Designing a minibinder against the ribosomal silencing factor RsfS

RsfS is a bacterial protein that damps translation by keeping the two ribosomal subunits apart, and the version here comes from Acidobacteriota. The binding site spans several strands and their neighboring loops and helical residues, mixing aromatic and aliphatic side chains with acidic ones. All structures and binding effects described here are computational predictions, not experimental results.

The target sequence: MTLDSRLATVVDAARSKKAFRIRLVDVSQIASFTDTMAFMSGGSDRQNRAIAEAIEDALKLADERPISREGEANGNWVLLDYGNLVVHVMDEETRRHYNLEGLWSTGLELELPAETHPDSEVRS

The starting binder, 66 residues long: PPLTPEERRRYARRARRSYIRTFSLMRDGAPPEEAKRVARAAMRLIERMGDPKTYRAAEKLLEMIQ

Predicted complex (target, then binder):
């Protein structure tokens, strides 16, 4: 799985659970411990957990599992660590309070993959 | 002396784990000083890796822990 294909998989999975304000930031030139930060939100703790679970399930089909996951029990902030990708699923209040996107604002924001389902159509 | 590629990967993994742990502590209401200690550990690894932009981001994170 290439990095672009991997990010498309993440975005598609998040969209399938109606995640919003999805942002991808290439931090590889400003951080030395990961390449990409993904930020997204659900409307509730349960939706955040569902988003994270959908991402995990989709990447598992490509034989990718997180090195670690955090915050699933609370749901207001769920973090998936894939090494060169870190995914933050946070409610809006948590996102605003910590301002993680501000910490990484000198990174390169990536265009989101098109909202199509060629892989989903093939699989379904 | 510069880190070997293997040492750099190990430091990067440890720094990433410390970043993640800092937010877990903050989310769980741990004492601010515990979260600060973990964030400072990440900063030391980042400094050893020679990554001043990440170090500056980590300083901002440390300032958020109040």
């Amino acid at each position: 799985m290439t990095l672009d294909s991997r990010l498309a998989t993440v975005v598609d999975a998040a969209r399938s659970k109606k995640a919003f304000r999805i942002r991808l930031v290439d931090v590889s030139q400003i951080a030395s411990f990961t390449d990409t930060m993904a930020f997204m939100s659900g409307g509730s703790d349960r939706q955040n957990r569902a988003i994270a679970e959908a991402i995990e399930d989709a990447l598992k089909l490509a034989d990718e599992r997180p090195i670690s996951r955090e915050g699933e029990a609370n749901g207001n902030w769920v973090l998936l660590d894939y090494g060169n990708l870190v995914v933050h699923v946070m409610d809006e209040e948590t996102r605003r309070h910590y301002n993680l996107e501000g910490l990484w604002s000198t990174g390169l924001e990536l265009e989101l993959p098109a909202e199509t389902h060629p892989d989903s159509e093939v699989r379904s | 002396p510069p880190l070997t590629p293997e040492e750099r990967r190990r430091y990067a993994r440890r720094a990433r784990r410390s970043y993640i742990r800092t937010f877990s502590l903050m989310r769980d209401g741990a004492p601010p000083e515990e979260a600060k200690r973990v964030a400072r550990a990440a900063m030391r690894l980042i400094e050893r890796m020679g990554d001043p932009k990440t170090y500056r981001a980590a300083e901002k994170l440390l300032e958020m822990i109040q």

The binder lays its first helix across the target's strands, while its third helix meets the target's Ile30 to Phe33 loop and the helical residues Leu103 and Trp104. Each round tests a mutation on the baseline, the best design so far.

Round 1 tests I20H in the first helix, where the binder's Ile20 rests against the target's Glu70, Leu79 and Asp81. The predicted verdict on binding is unfavorable, and isoleucine stays. The variant has no reliable placement on the target, so its contacts are unknown, but a rigid imidazole ring may fit here less easily than an aliphatic chain.

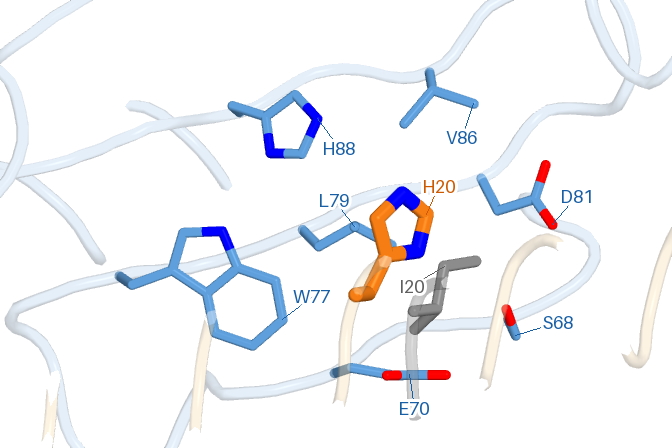
I20H, with the old side chain in gray, the new one in orange, and target residues including Glu70, Leu79 and Asp81 in blue. These views use one predicted model apiece and draw its polar contacts as dashes; some don't hold up in repeat predictions, and the text doesn't count them.

Round 2 moves a turn along the helix with F23L. The binder's Phe23 sits against the target's Trp77, Tyr98 and Leu100. According to the prediction, this variant binds far better than the baseline, and it takes over that role. Leu23 keeps Trp77 and Leu100 and trades Tyr98 for Leu79. A compact, branched side chain probably settles into this hydrophobic patch more comfortably than a phenyl ring.

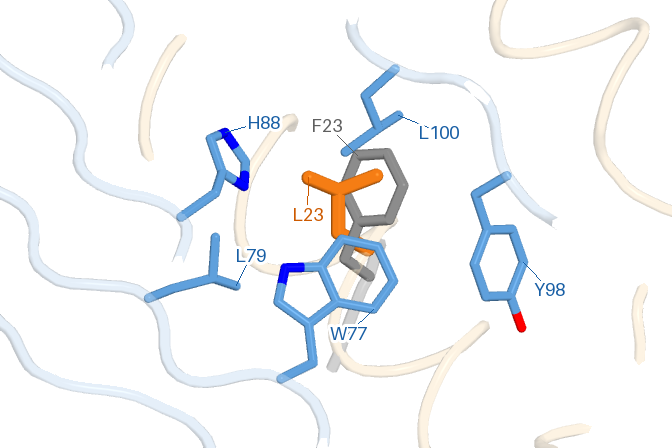
F23L among the target's Trp77, Leu79, Tyr98 and Leu100.

Round 3 reverses a charge with R16E. The binder's Arg16 forms a salt bridge with the target's Asp81, hydrogen bonds to the backbone of Phe33, and lies against both residues as well as Gly83 and Val86. The mutation makes predicted binding much weaker and is dropped. No dependable pose emerges, though a carboxylate would plausibly be repelled by Asp81 and poorly suited to the nonpolar neighbors.

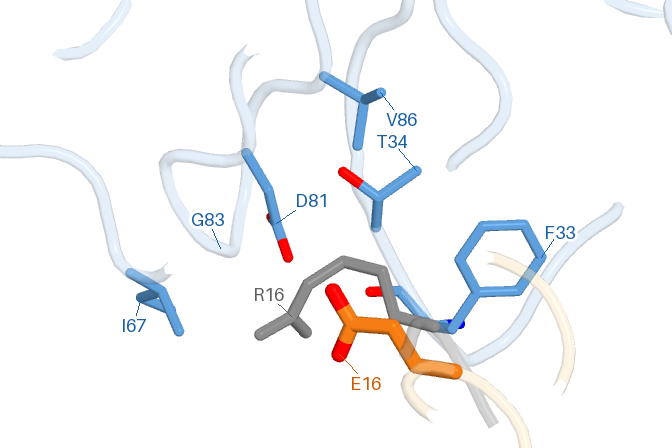
R16E near the target's Phe33, Asp81, Gly83 and Val86.

Round 4 tries K53R in the third helix, where the binder's Lys53 touches the target's Ile30. The mutation is judged inconsequential for predicted binding, so lysine remains. Arg53 keeps that contact and adds a hydrogen bond to the backbone of the target's Gln29. Such a bond may gain little if it merely replaces one to water.

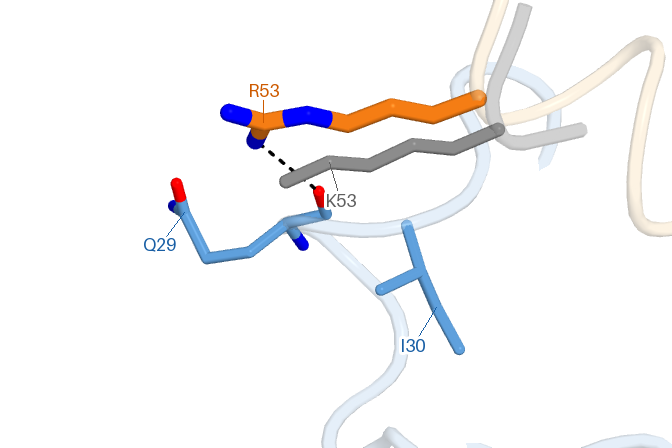
K53R beside the target's Gln29 and Ile30.

Round 5 makes the opposite swap, R27K, in the first helix. The binder's Arg27 leans on the target's Trp77. Computed affinity turns out lower, and arginine is kept. Lys27 still touches Trp77 and hydrogen bonds to the target's Asn76, but contacts shift elsewhere, including the loss of packing between binder Leu23 and target Leu79. These rearrangements may outweigh the new bond.

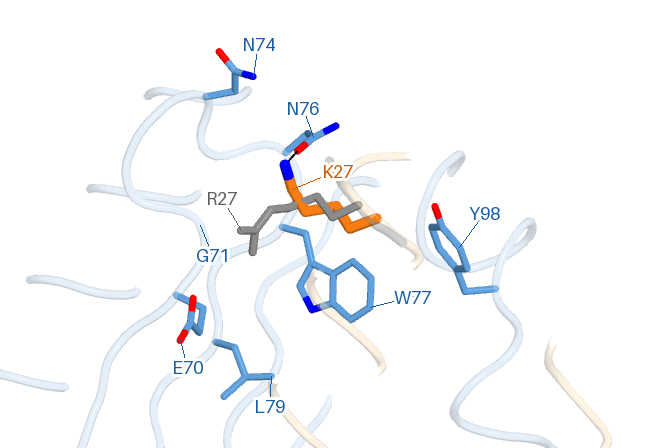
R27K with the target's Asn74, Asn76, Trp77 and Leu79.

Round 6 tests R16W, putting an indole in place of the binder arginine that spans the target's Phe33 and Asp81. The modelled verdict is strongly unfavorable, and the baseline stands. The variant cannot be placed with confidence. One likely explanation is that a broad, rigid ring does not fit where a slender chain does.

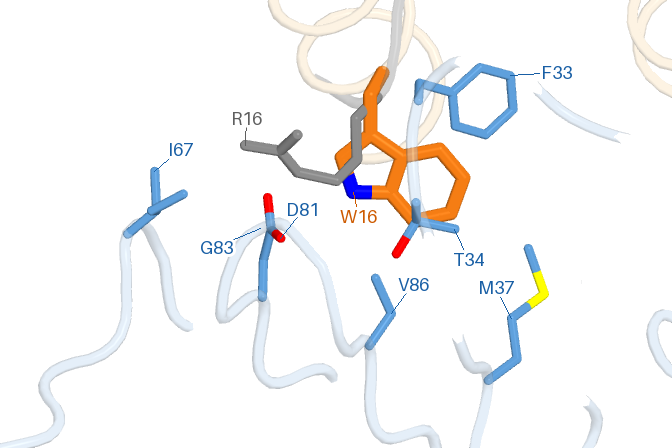
R16W amid the target's Phe33, Met37, Asp81 and Val86.

Round 7 tries L23Y, at the binder leucine that contacts the target's Trp77, Leu79 and Leu100. The prediction has this variant binding far worse than the baseline, so leucine stays. Of those partners, Tyr23 retains only Trp77. Its ring and polar hydroxyl seem a poor match for the patch, consistent with phenylalanine also trailing leucine.

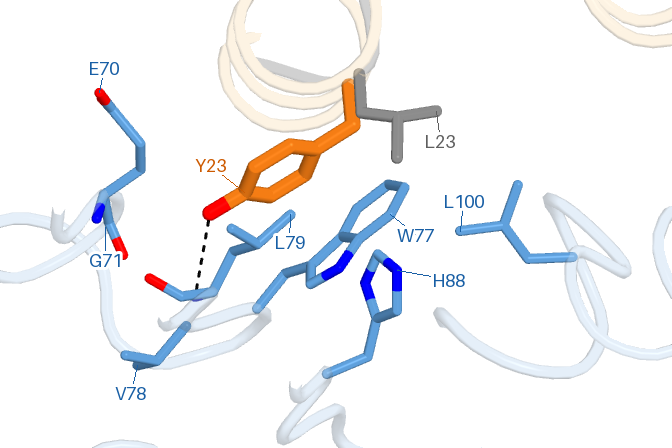
L23Y with the target's Trp77, Leu79, His88 and Leu100.

Round 8 replaces the same leucine, with the same hydrophobic partners, through L23D. This makes modelled binding much weaker, and the mutation is discarded. There is no trustworthy pose to inspect. Aspartate is close to leucine in shape, so the likely problem is the cost of burying a charge among nonpolar groups.

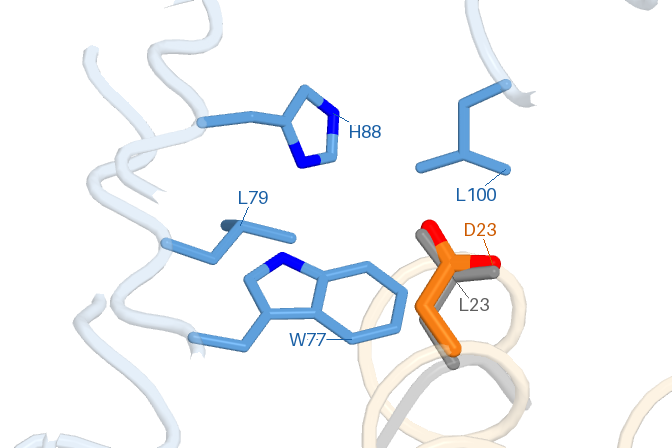
L23D alongside the target's Trp77, Leu79, His88 and Leu100.

Round 9 tests I20K. In the current baseline, the binder's Ile20 rests only on the target's Asp81. The mutation is predicted to be highly beneficial and joins F23L in the baseline. Lys20 forms a salt bridge with Asp81, hydrogen bonds to the target's Ser68, and runs along Glu70 and Leu79, although a few contacts elsewhere are lost. Lysine appears to suit this mixed surface, offering a flexible hydrocarbon stem to the leucine and a positive tip to the acidic surroundings.

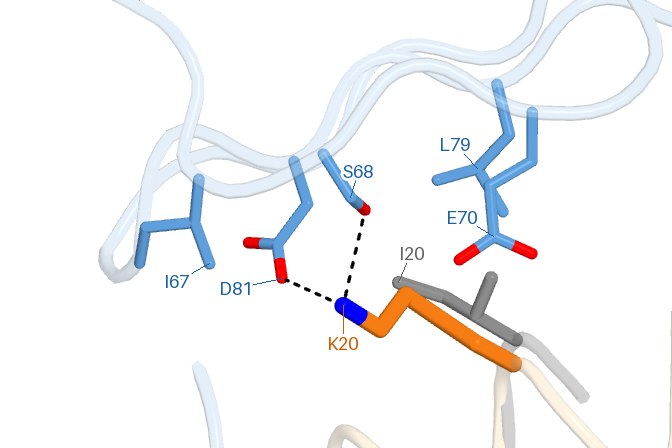
I20K near the target's Ser68, Glu70, Leu79 and Asp81.

Round 10 tries R16Y. The binder's Arg16 still bonds to the target's Asp81 and Phe33 backbone, and touches Gly83 and Val86. Predicted affinity comes out far lower, leaving the baseline as it is. The pose is too uncertain to interpret, but together with tryptophan, the result suggests that bulky aromatics are unwelcome here.

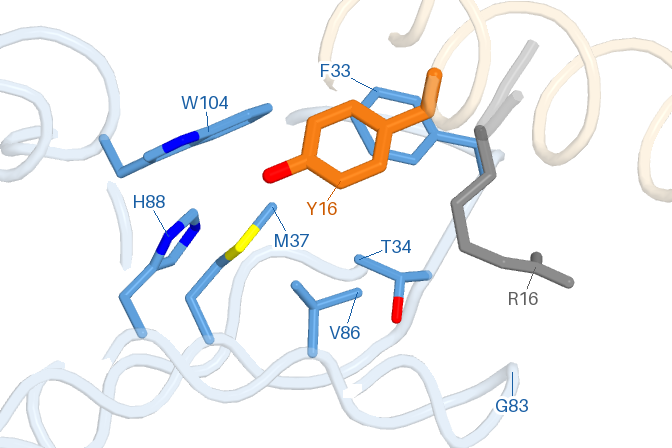
R16Y laid onto the earlier design's pose, with the target's Phe33, Met37, Gly83 and Val86.

Round 11 tests A12I, earlier in the first helix, where the binder's Ala12 touches the target's Phe33. The computed verdict is favorable, and the mutation is carried forward. Ile12 keeps Phe33 and also reaches the target's Ser32. The larger hydrophobic side chain probably covers more of this loop than a methyl group can.

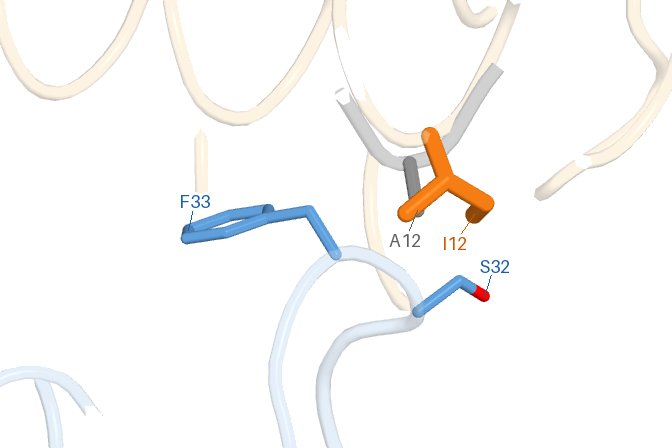
A12I beside the target's Ser32 and Phe33.

Round 12 tries R27M. The binder's Arg27 now lies against the target's Glu70, Gly71 and Trp77, with a salt bridge to Glu70. According to the prediction, the variant binds about as well as the baseline, which is retained. Met27 contacts the target's Trp77, Thr94 and Tyr98, and the binder's Ser24 also picks up Trp77. The new packing may compensate for the lost salt bridge.

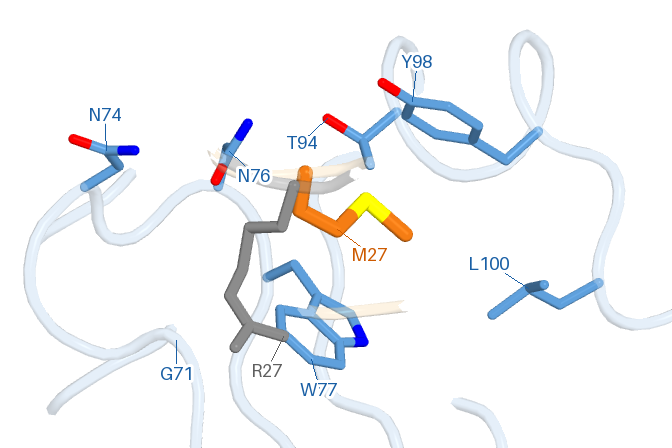
R27M among the target's Gly71, Trp77, Thr94 and Tyr98.

Round 13 moves next door with D28Q, at a binder aspartate that only grazes the target's Asn74. The mutation makes essentially no difference to expected binding and is not adopted. Gln28 finds no consistent partner, which suggests that this position lies at the fringe of the interface.

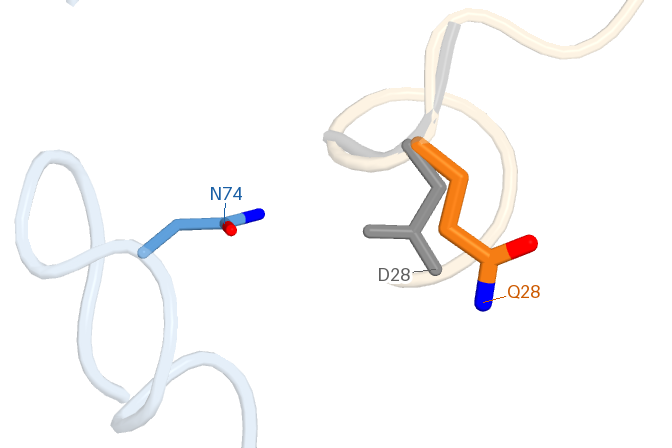
D28Q with the target's Asn74.

Round 14 tests Y19W in the first helix. The binder's Tyr19 nestles among the target's Phe33, Met37, His88 and Trp104, hydrogen bonding to the latter two. The prediction rates the mutation severely detrimental, so tyrosine stays. Trp19 touches Phe33, Met37 and Val86 but loses His88 and Trp104, while the binder's Ile12 and Ala15 lose their hold on Phe33. The larger ring apparently cannot reproduce tyrosine's hydrogen bonds and disturbs the packing nearby.

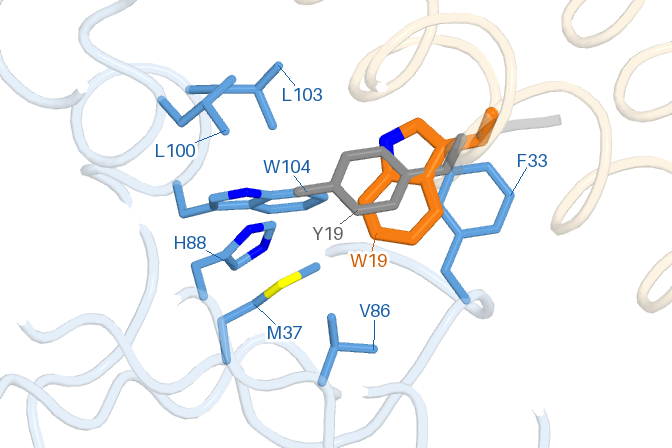
Y19W amid the target's Phe33, Met37, Val86, His88 and Trp104.

Round 15 tries M26Y, also in the first helix. The binder's Met26 meets the target's Tyr98 through packing and a backbone hydrogen bond. Modelled affinity turns out lower, and methionine is kept. Tyr26 still touches Tyr98, but the hydrogen bond is gone, as is the contact between binder Arg27 and target Gly71. The stiffer ring may nudge this end of the helix out of position.

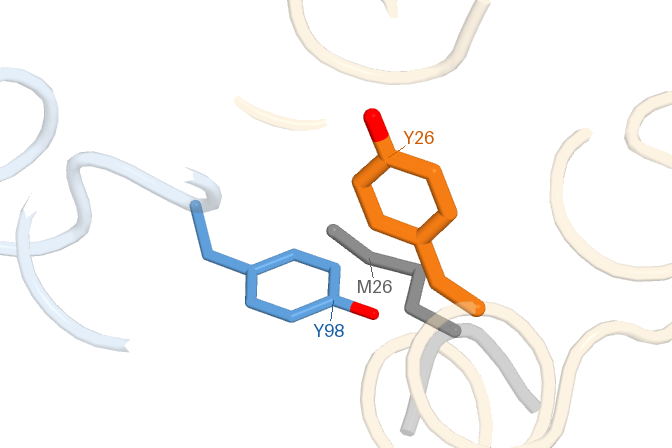
M26Y next to the target's Tyr98.

Round 16 tests R16M, replacing the binder arginine that pairs with the target's Asp81, bonds to the Phe33 backbone and touches Gly83. The predicted verdict is neutral, so the baseline is unchanged. Met16 makes neither polar interaction but fits against the target's Phe33, Thr34, Asp81 and Val86. Set beside glutamate, tryptophan and tyrosine, this suggests that a long, flexible chain able to pack matters more than a positive charge, at least with the binder's Lys20 already engaging Asp81.

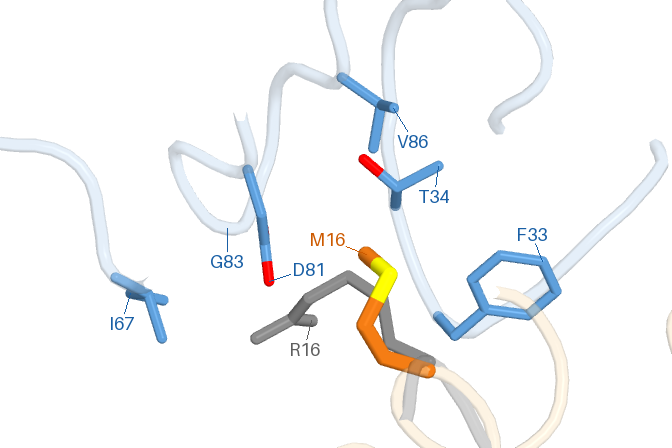
R16M near the target's Phe33, Thr34, Asp81 and Val86.

The best design overall is A12I+I20K+F23L, which has a confidently modelled interface and is predicted to bind far better than the start.

Its sequence: PPLTPEERRRYIRRARRSYKRTLSLMRDGAPPEEAKRVARAAMRLIERMGDPKTYRAAEKLLEMIQ

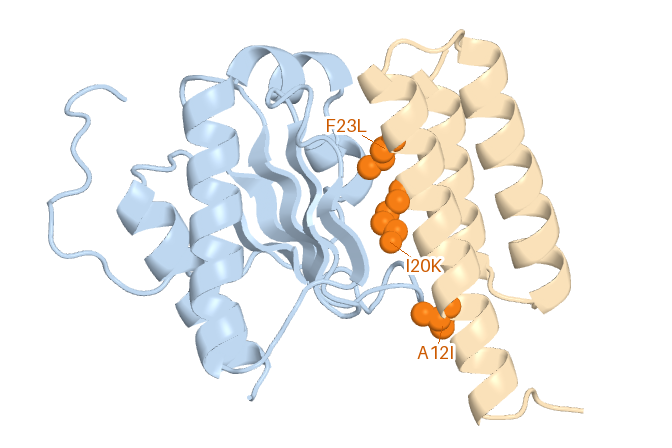
The whole final complex, with the target in pale blue, the binder in pale orange, and the side chains changed by A12I+I20K+F23L as orange spheres.

The predictions favor a binder whose first helix matches each part of this site in both shape and chemistry. At its center they favor Tyr19, bonding to the target's His88 and Trp104, Lys20 reaching the acidic surface around Asp81, and a compact Leu23 against Trp77 and Leu100. Beside the target's Phe33, binder position 12 does better with isoleucine than alanine, and position 16 calls for a long, flexible arginine or methionine. Methionine is preferred to tyrosine at binder position 26, while position 27 accepts arginine or methionine. The third helix adds contacts with the target's Ser32 loop, Leu103 and Trp104, though only position 53 is varied there.

The changes to avoid in the binder, by these same predictions, are bulky aromatics at 16, 23 and 26, tryptophan at 19, histidine at 20, lysine at 27, and negative charge at 16 or 23. The mild swaps at 28 and 53 matter little, and an added hydrogen bond alone is no assurance of better predicted binding.